Side-chain changes in a nanobody designed against an AlpA family regulator

The target is an AlpA family transcriptional regulator from Pseudomonadota.

Target sequence: MNPSNSGAPAQRESFLRLPAVEQQTGLKKSAIYAGAKVGRFPQPVRLSRRCVVWRDSEIQQWIAERVAASQAPNATNSGAMLK

Starting nanobody, numbered sequentially rather than by an antibody scheme: QVQLVESGGGSVQPGGSLRLSCVVSGYSISNFEMGWFRQVPGKGLEWVSGIDGSSGDTYYADSVKGRFTISQDNAKNTVYLQMNSLKPEDTAMYYCAAAKLDKDSDYIIAYWGKGTQVTVSS

The predicted pose of the binder on its target:
Amino acid sequence: MNPSNSGAPAQRESFLRLPAVEQQTGLKKSAIYAGAKVGRFPQPVRLSRRCVVWRDSEIQQWIAERVAASQAPNATNSGAMLK
Amino acid sequence: QVQLVESGGGSVQPGGSLRLSCVVSGYSISNFEMGWFRQVPGKGLEWVSGIDGSSGDTYYADSVKGRFTISQDNAKNTVYLQMNSLKPEDTAMYYCAAAKLDKDSDYIIAYWGKGTQVTVSS
């Protein structure tokens, strides 16, 4: 198996607690966990016994993919500016 | 600038033991929740064990309880993971991490080492 994410974690990495994930995605707790369970939302990472968080980079990627799916695909990905 | 350097990985047969070390520079480990994580290619990071740098309280994932022991040496600014009774499913890249857990912040910054490989095979 040749894994797609075989690189090490970034030396410095940001994580979001659930309130920040809810704020940025517009989803509520139940939808977030349901999506993660079926692989449609980023998986949480357990940082400690009681601290469950999401990688900021994965949340931003998920948001960008949702924006791209709701809009013209090339306008958001090509660097072209439309006003 | 916080830097973490893991060492002590290697290859062992099932039932064997290894001790991982994580030397921290830049900040005192007493200011962080220190942790060990592991990653198998194609899967996400798995939290293995943690130690609260200020209280010394230790925590373990269910999959390693009774087999692994986390400890710290504040004079050396070093965290250890003693791994006993190793199984093939413990094979992974092991990472040391430092995070300051603040209940008042929705953003947590963690610092990671480069990892040390542990391979358990017959």

Every structure and outcome here is a computed prediction, and nothing was measured.

The first variant combines D104E, S105E and D106N in the binder's CDR3 loop. With these introduced, predicted affinity falls sharply from that of the starting design, our initial template. In the template, D104 has no stable partner, S105 forms a backbone hydrogen bond with target R17, and D106 pairs its backbone with that of R17 while touching target P19 and A20. The variant cannot be docked reliably, and no single change can be blamed.

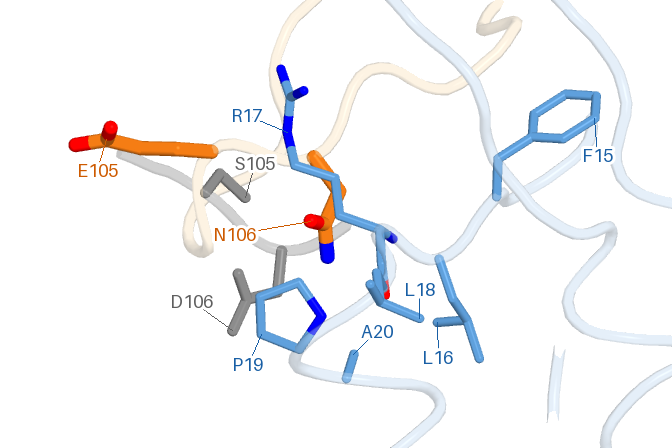
D106N and S105E laid onto the template's pose, with old side chains gray, new ones orange and target residues, including R17, P19 and A20, blue. Dashes in these pictures mark polar contacts in a single prediction; the text follows the consensus of the predictions, so the two can differ.

The next variant pairs D106N with Y107I. Put simply, it is predicted to stick far less tightly than the template. Binder Y107 rests against target L16 and hydrogen-bonds to target Q24. Isoleucine cannot make that bond, but without a dependable pose the cause remains open.

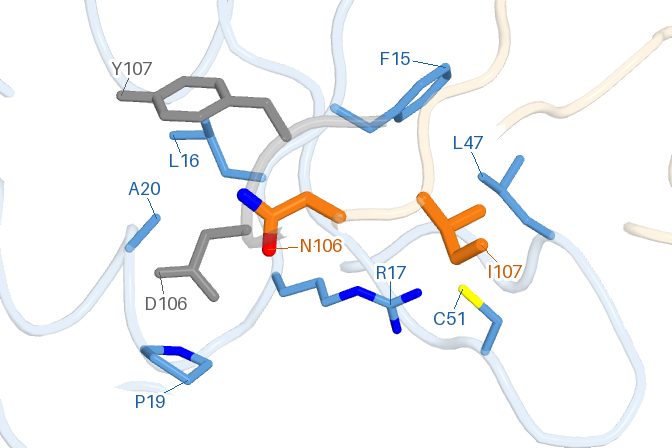
Y107I and D106N overlaid on the template's pose, near target L16, R17 and P19.

L101E, D106M and Y107M come together, and their modelled consequence for complex formation is a large loss. Binder L101, which touches target C51, becomes charged, while positions 106 and 107 trade polar groups for flexible, greasy chains. No convincing complex emerges to show which change matters.

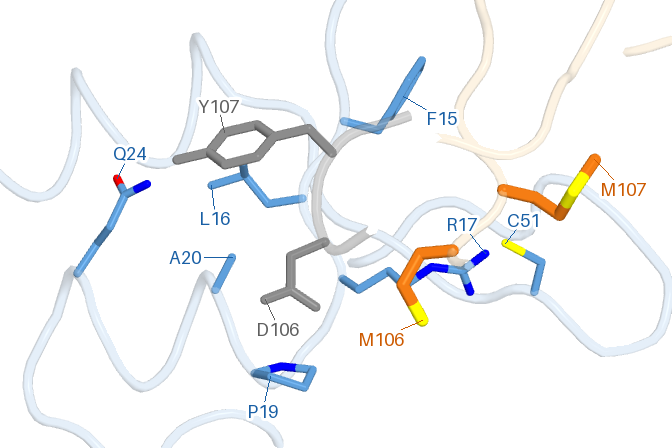
Y107M and D106M placed on the template's pose, beside target L16, R17 and Q24.

Carrying Y59F, K103S and Y107P, the nanobody is expected to be a much weaker binder than the template. Its CDR2 residue Y59 originally lies against target R49, and K103 only grazes target R17. The variant has no trustworthy pose. Proline may distort the backbone between binder residues 106 and 108, both paired with the target's backbone, though its effect is not isolated.

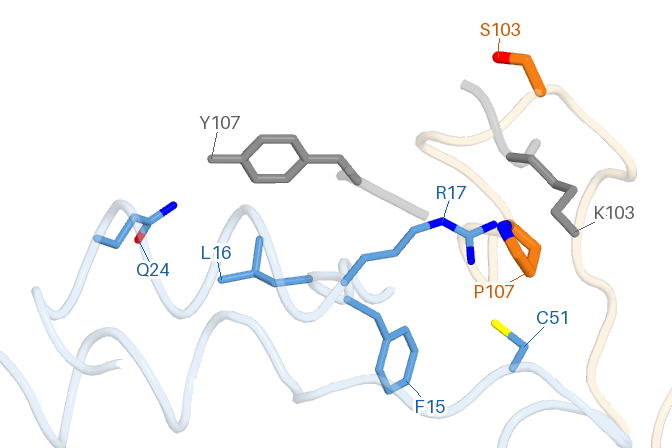
Y107P and K103S superimposed on the template's pose, with target F15, L16 and R17.

Y111P, alone in CDR3, is flagged for a large predicted affinity loss. The tyrosine leans on target R12, between binder A110 and W112, whose backbones pair with target E13 and Q11 as in a β-sheet. Proline removes the ring and restricts the backbone, either of which could explain why the binder no longer finds a clear position.

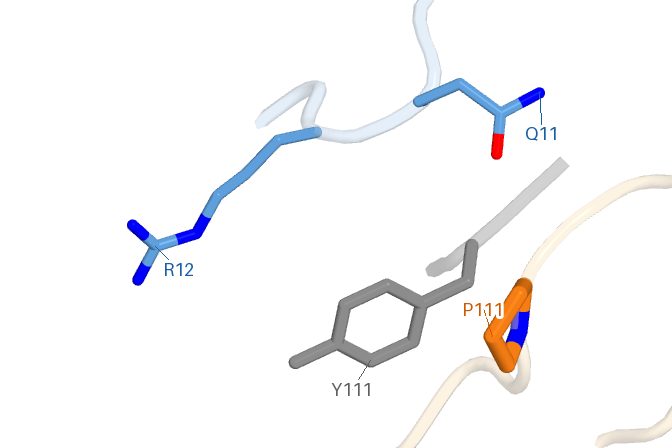
Y111P beside target Q11 and R12.

The computed outcome of L101Y for engagement of the target is a loss. The tyrosine keeps leucine's contact with target C51 and also reaches target L47. Elsewhere, binder W47 gains target R49, while binder E33 loses target S48. These contacts do not clearly explain the decline, and show that touching more of the target need not help.

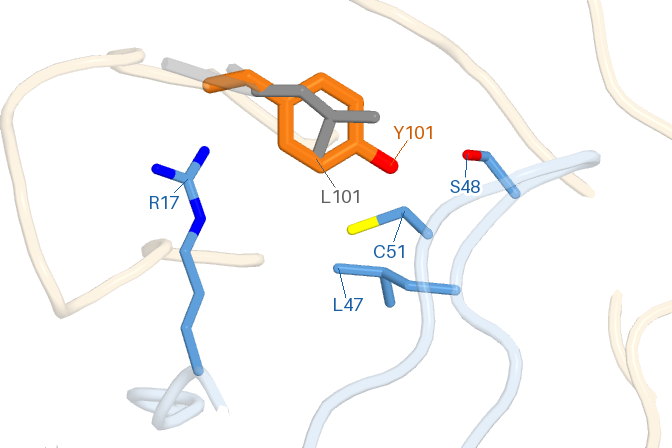
L101Y among target R17, L47, S48 and C51.

With Y107D introduced, modelled affinity drops steeply. The variant has no reliable placement, but the template suggests a reason: the ring covers hydrophobic target L16. Aspartate is short and charged, and would pay to shed water there with little in return.

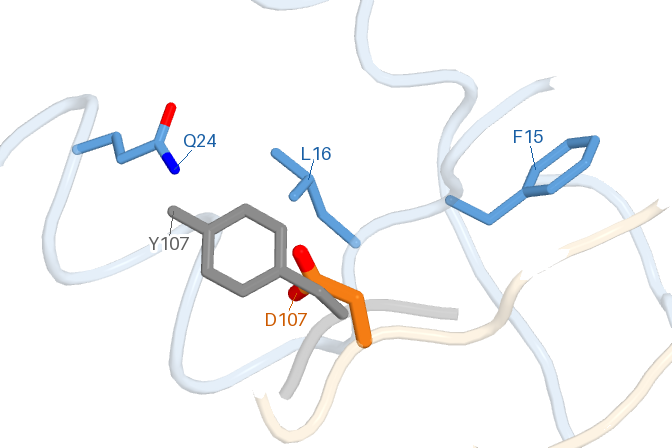
Y107D near target F15, L16 and Q24.

S105T, D106N and I109T together are predicted to make the binder hold the target more tightly. N106 keeps the backbone pairing with target R17 and the contact with P19, gives up A20, and adds a hydrogen bond to R17. T105 loses serine's bond to R17 and just brushes A20, while T109 sits against target R12 as isoleucine did.

Elsewhere, binder W47 gains target L47 and R49, and binder K65 comes near the similarly charged R49. Binder E33, L101 and D102 lose their links to target S48, C51 and R17, respectively. The new N106 bond is a plausible contributor, but the credit belongs to the set. This variant becomes the template.

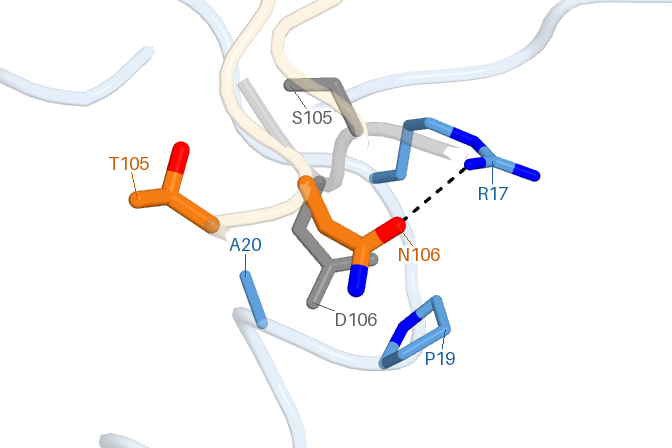
D106N and S105T beside target R17, P19 and A20.

For A110S, made on this new template, the predicted effect on complex formation is a loss. Serine preserves alanine's backbone pairing with target E13 and its contact with target F15, and adds a hydrogen bond to the E13 backbone. Binder L45 and W112 also gain contacts with target P9 and Q11. The contacts therefore do not account for the result; perhaps burying a hydroxyl beside F15 costs more than the bond repays.

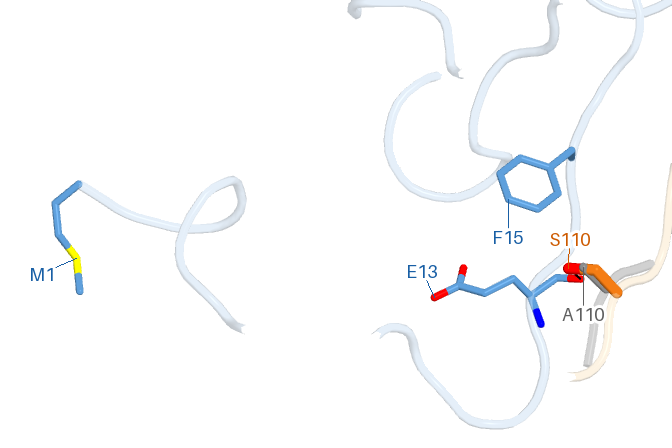
A110S with target E13 and F15.

Carrying N106S, the nanobody is modelled as a weaker binder than the template. The backbone pairing with target R17 survives, but the additional bond to R17 and the contact with target P19 disappear. Binder T105 picks up a backbone bond to R17, while L101 loses R17 and Y107 loses a contact with target S14 and a bond to target D56. Serine seems too short to do asparagine's work.

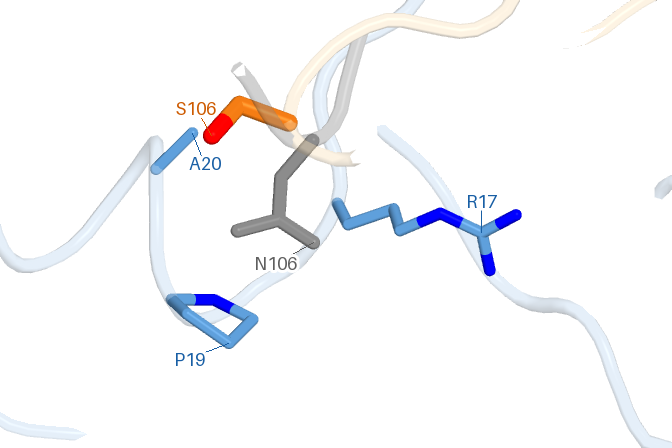
N106S next to target R17, P19 and A20.

For N106D with I108D, the prediction signals a severe loss of affinity. In the template, I108 pairs its backbone with target F15 and lays its side chain against target R17 and L47. A carboxylate probably suits that largely nonpolar contact poorly, and N106D also removes the amide that bonds to R17. The variant yields no credible pose, and the two effects cannot be separated.

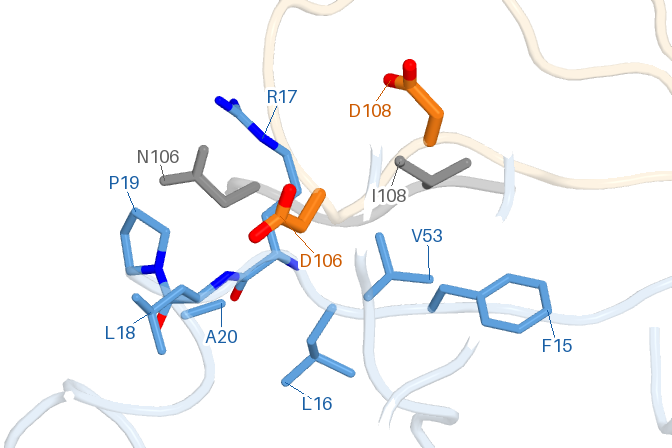
N106D and I108D laid onto the template's pose, near target F15, R17 and P19.

The predicted outcome of Y107I for target engagement is an improvement. Isoleucine retains the contact with target L16 while giving up tyrosine's contacts with target S14 and D56 and its hydrogen bonds to Q24 and D56. Neighbouring binder N106 now also nestles against target R17. Hydrophobic cover of L16 apparently matters more than those bonds, and a β-branched residue suits an extended backbone.

Y107I joins the template. Recall that N106 and I107 together fare very badly in the starting design. The only differences here are T105 and T109, so a change's value can depend strongly on its neighbours.

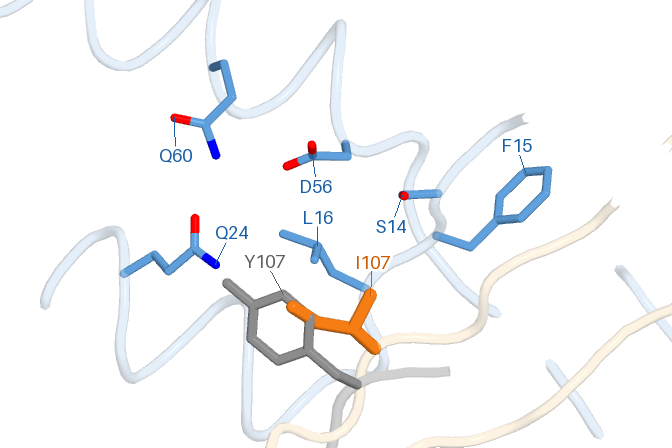
Y107I among target S14, L16, Q24 and D56.

With L101F, T105D and T109K introduced, computed affinity falls a long way. In the template, L101 contacts target R17, T105 skims target A20 and T109 meets target R12. Lysine beside R12 could be repelled, and phenylalanine could crowd R17, but with no settled pose these remain guesses.

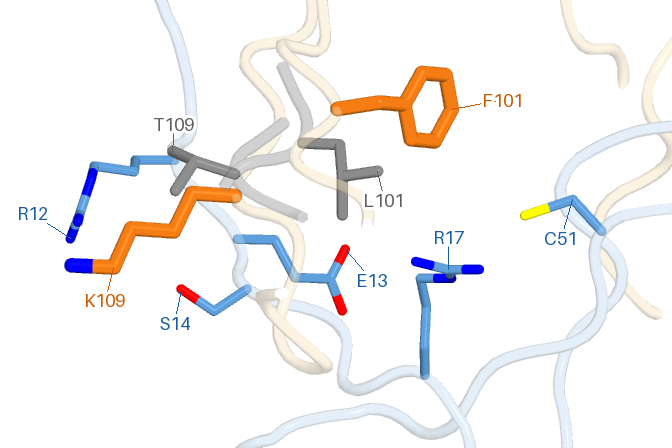
L101F and T109K overlaid on the template's pose, with target R12, R17 and C51.

In plain terms, L101I with I108Y is predicted to loosen the binder's grip greatly. I101 still touches target R17. Y108 keeps the backbone pairing with target F15 and the contacts with R17 and L47, and extends to target C51 and V53. The pose shifts, bringing binder W47 onto target R46 and binder Y59 onto target R49. The ring may be too large to fit without displacing the nanobody, although it is not tested alone.

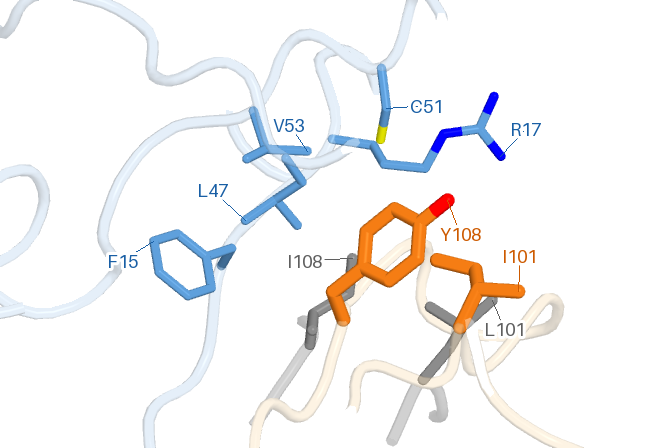
I108Y and L101I near target F15, R17, L47 and V53.

Next come L101I, N106V and A110Q, whose expected consequence for the complex is a heavy loss. Valine cannot reproduce the side-chain bond from binder N106 to target R17, and glutamine needs much more room than A110 occupies against target F15. L101I reshapes another contact with R17. Any of these could contribute, and no firm pose is available to distinguish them.

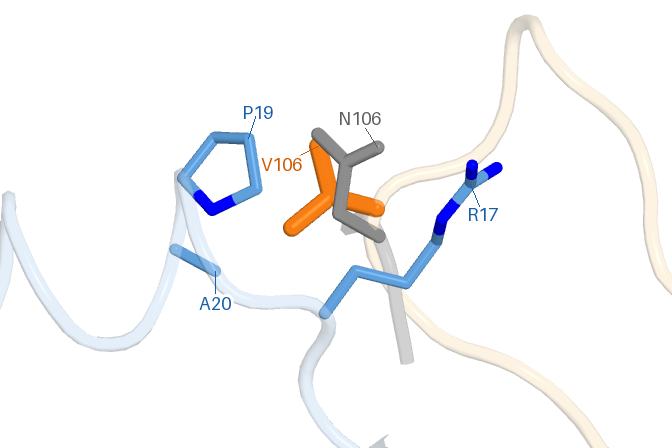
N106V beside target R17, P19 and A20.

Carrying I107V, I108L and Y111V, the nanobody is predicted to bind far more weakly than the template. V107 still meets target L16. L108 retains its backbone pairing and target L47, but its side chain trades target R17 for F15. V111 only skims target Q11 and R12, where tyrosine lay against A10 and R12. The binder moves, and its Y95 reaches target P9. Shape appears to matter along this strand, even when every replacement is hydrophobic.

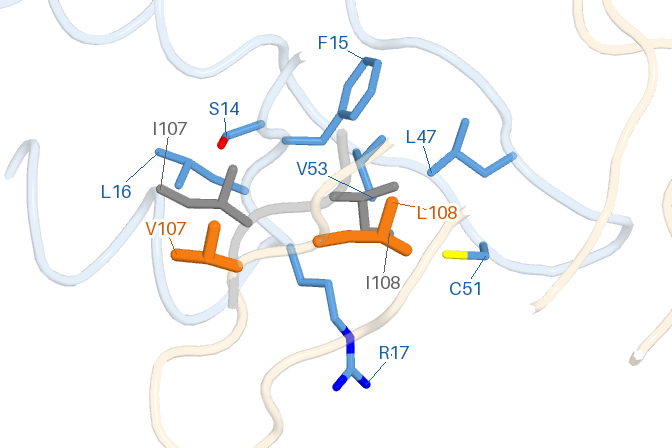
I108L and I107V among target F15, L16, R17 and L47.

N31S in CDR1 and A99L in CDR3 are flagged together for a predicted affinity gain. Position 31 has no lasting target contact before or after. Alanine 99 has none either, but leucine reaches target L47, which binder F37, W47 and I108 already touch. Filling out this hydrophobic cluster is the likelier explanation, though neither change is isolated. Both enter the template.

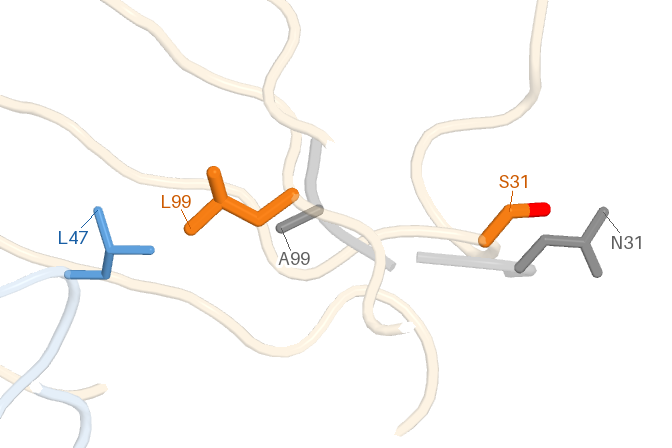
A99L and N31S, with target L47.

The modelled outcome of K100R for engagement of the target is essentially no change. Neither side chain makes a persistent target contact from this CDR3 position, and both are positive, which probably explains the indifference. The template keeps K100.

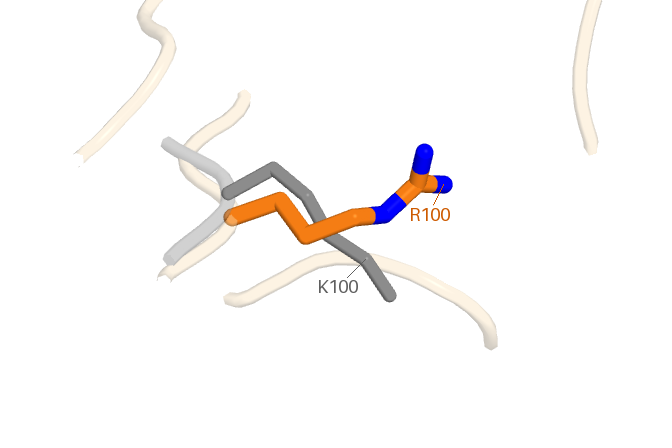
K100R, with no target residue near enough to be drawn.

The best design overall carries N31S, A99L, S105T, D106N, Y107I and I109T. It is predicted to be a far better binder than the starting nanobody, and its interface is modelled with confidence.

Final sequence: QVQLVESGGGSVQPGGSLRLSCVVSGYSISSFEMGWFRQVPGKGLEWVSGIDGSSGDTYYADSVKGRFTISQDNAKNTVYLQMNSLKPEDTAMYYCAALKLDKDTNIITAYWGKGTQVTVSS

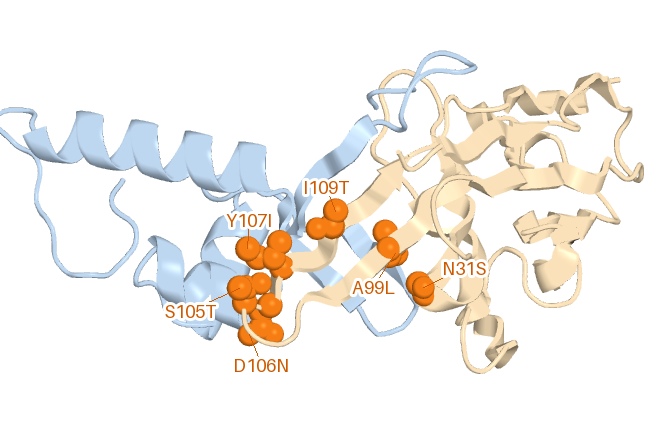
The whole final complex, with the target pale blue, the binder pale orange and side chains that differ from the start as orange spheres.

The predictions favor a binder that lays an extended strand along target Q11 to R17. Binder N106, I108, A110 and W112 pair their backbones with target R17, F15, E13 and Q11, respectively. In the final setting, the preferred side chains are asparagine at 106 to bond with R17, isoleucine at 107 to cover target L16, isoleucine at 108 against R17 and L47, and a small alanine at 110 against F15. Binder T109 and Y111 meet target R12, L101 supports R17, and W112 rests on F15 while bonding to E13. A second, hydrophobic anchor surrounds target L47 with binder F37, W47 and L99.

The predictions disfavor proline at binder position 111, aspartate at 107, serine at 106 or 110, and tyrosine at 101. Every variant that replaces I108 also fares badly, though always alongside other changes. Extra contacts or hydrogen bonds alone are a poor guide: the favored designs preserve the backbone pairing and fit closely shaped side chains around it.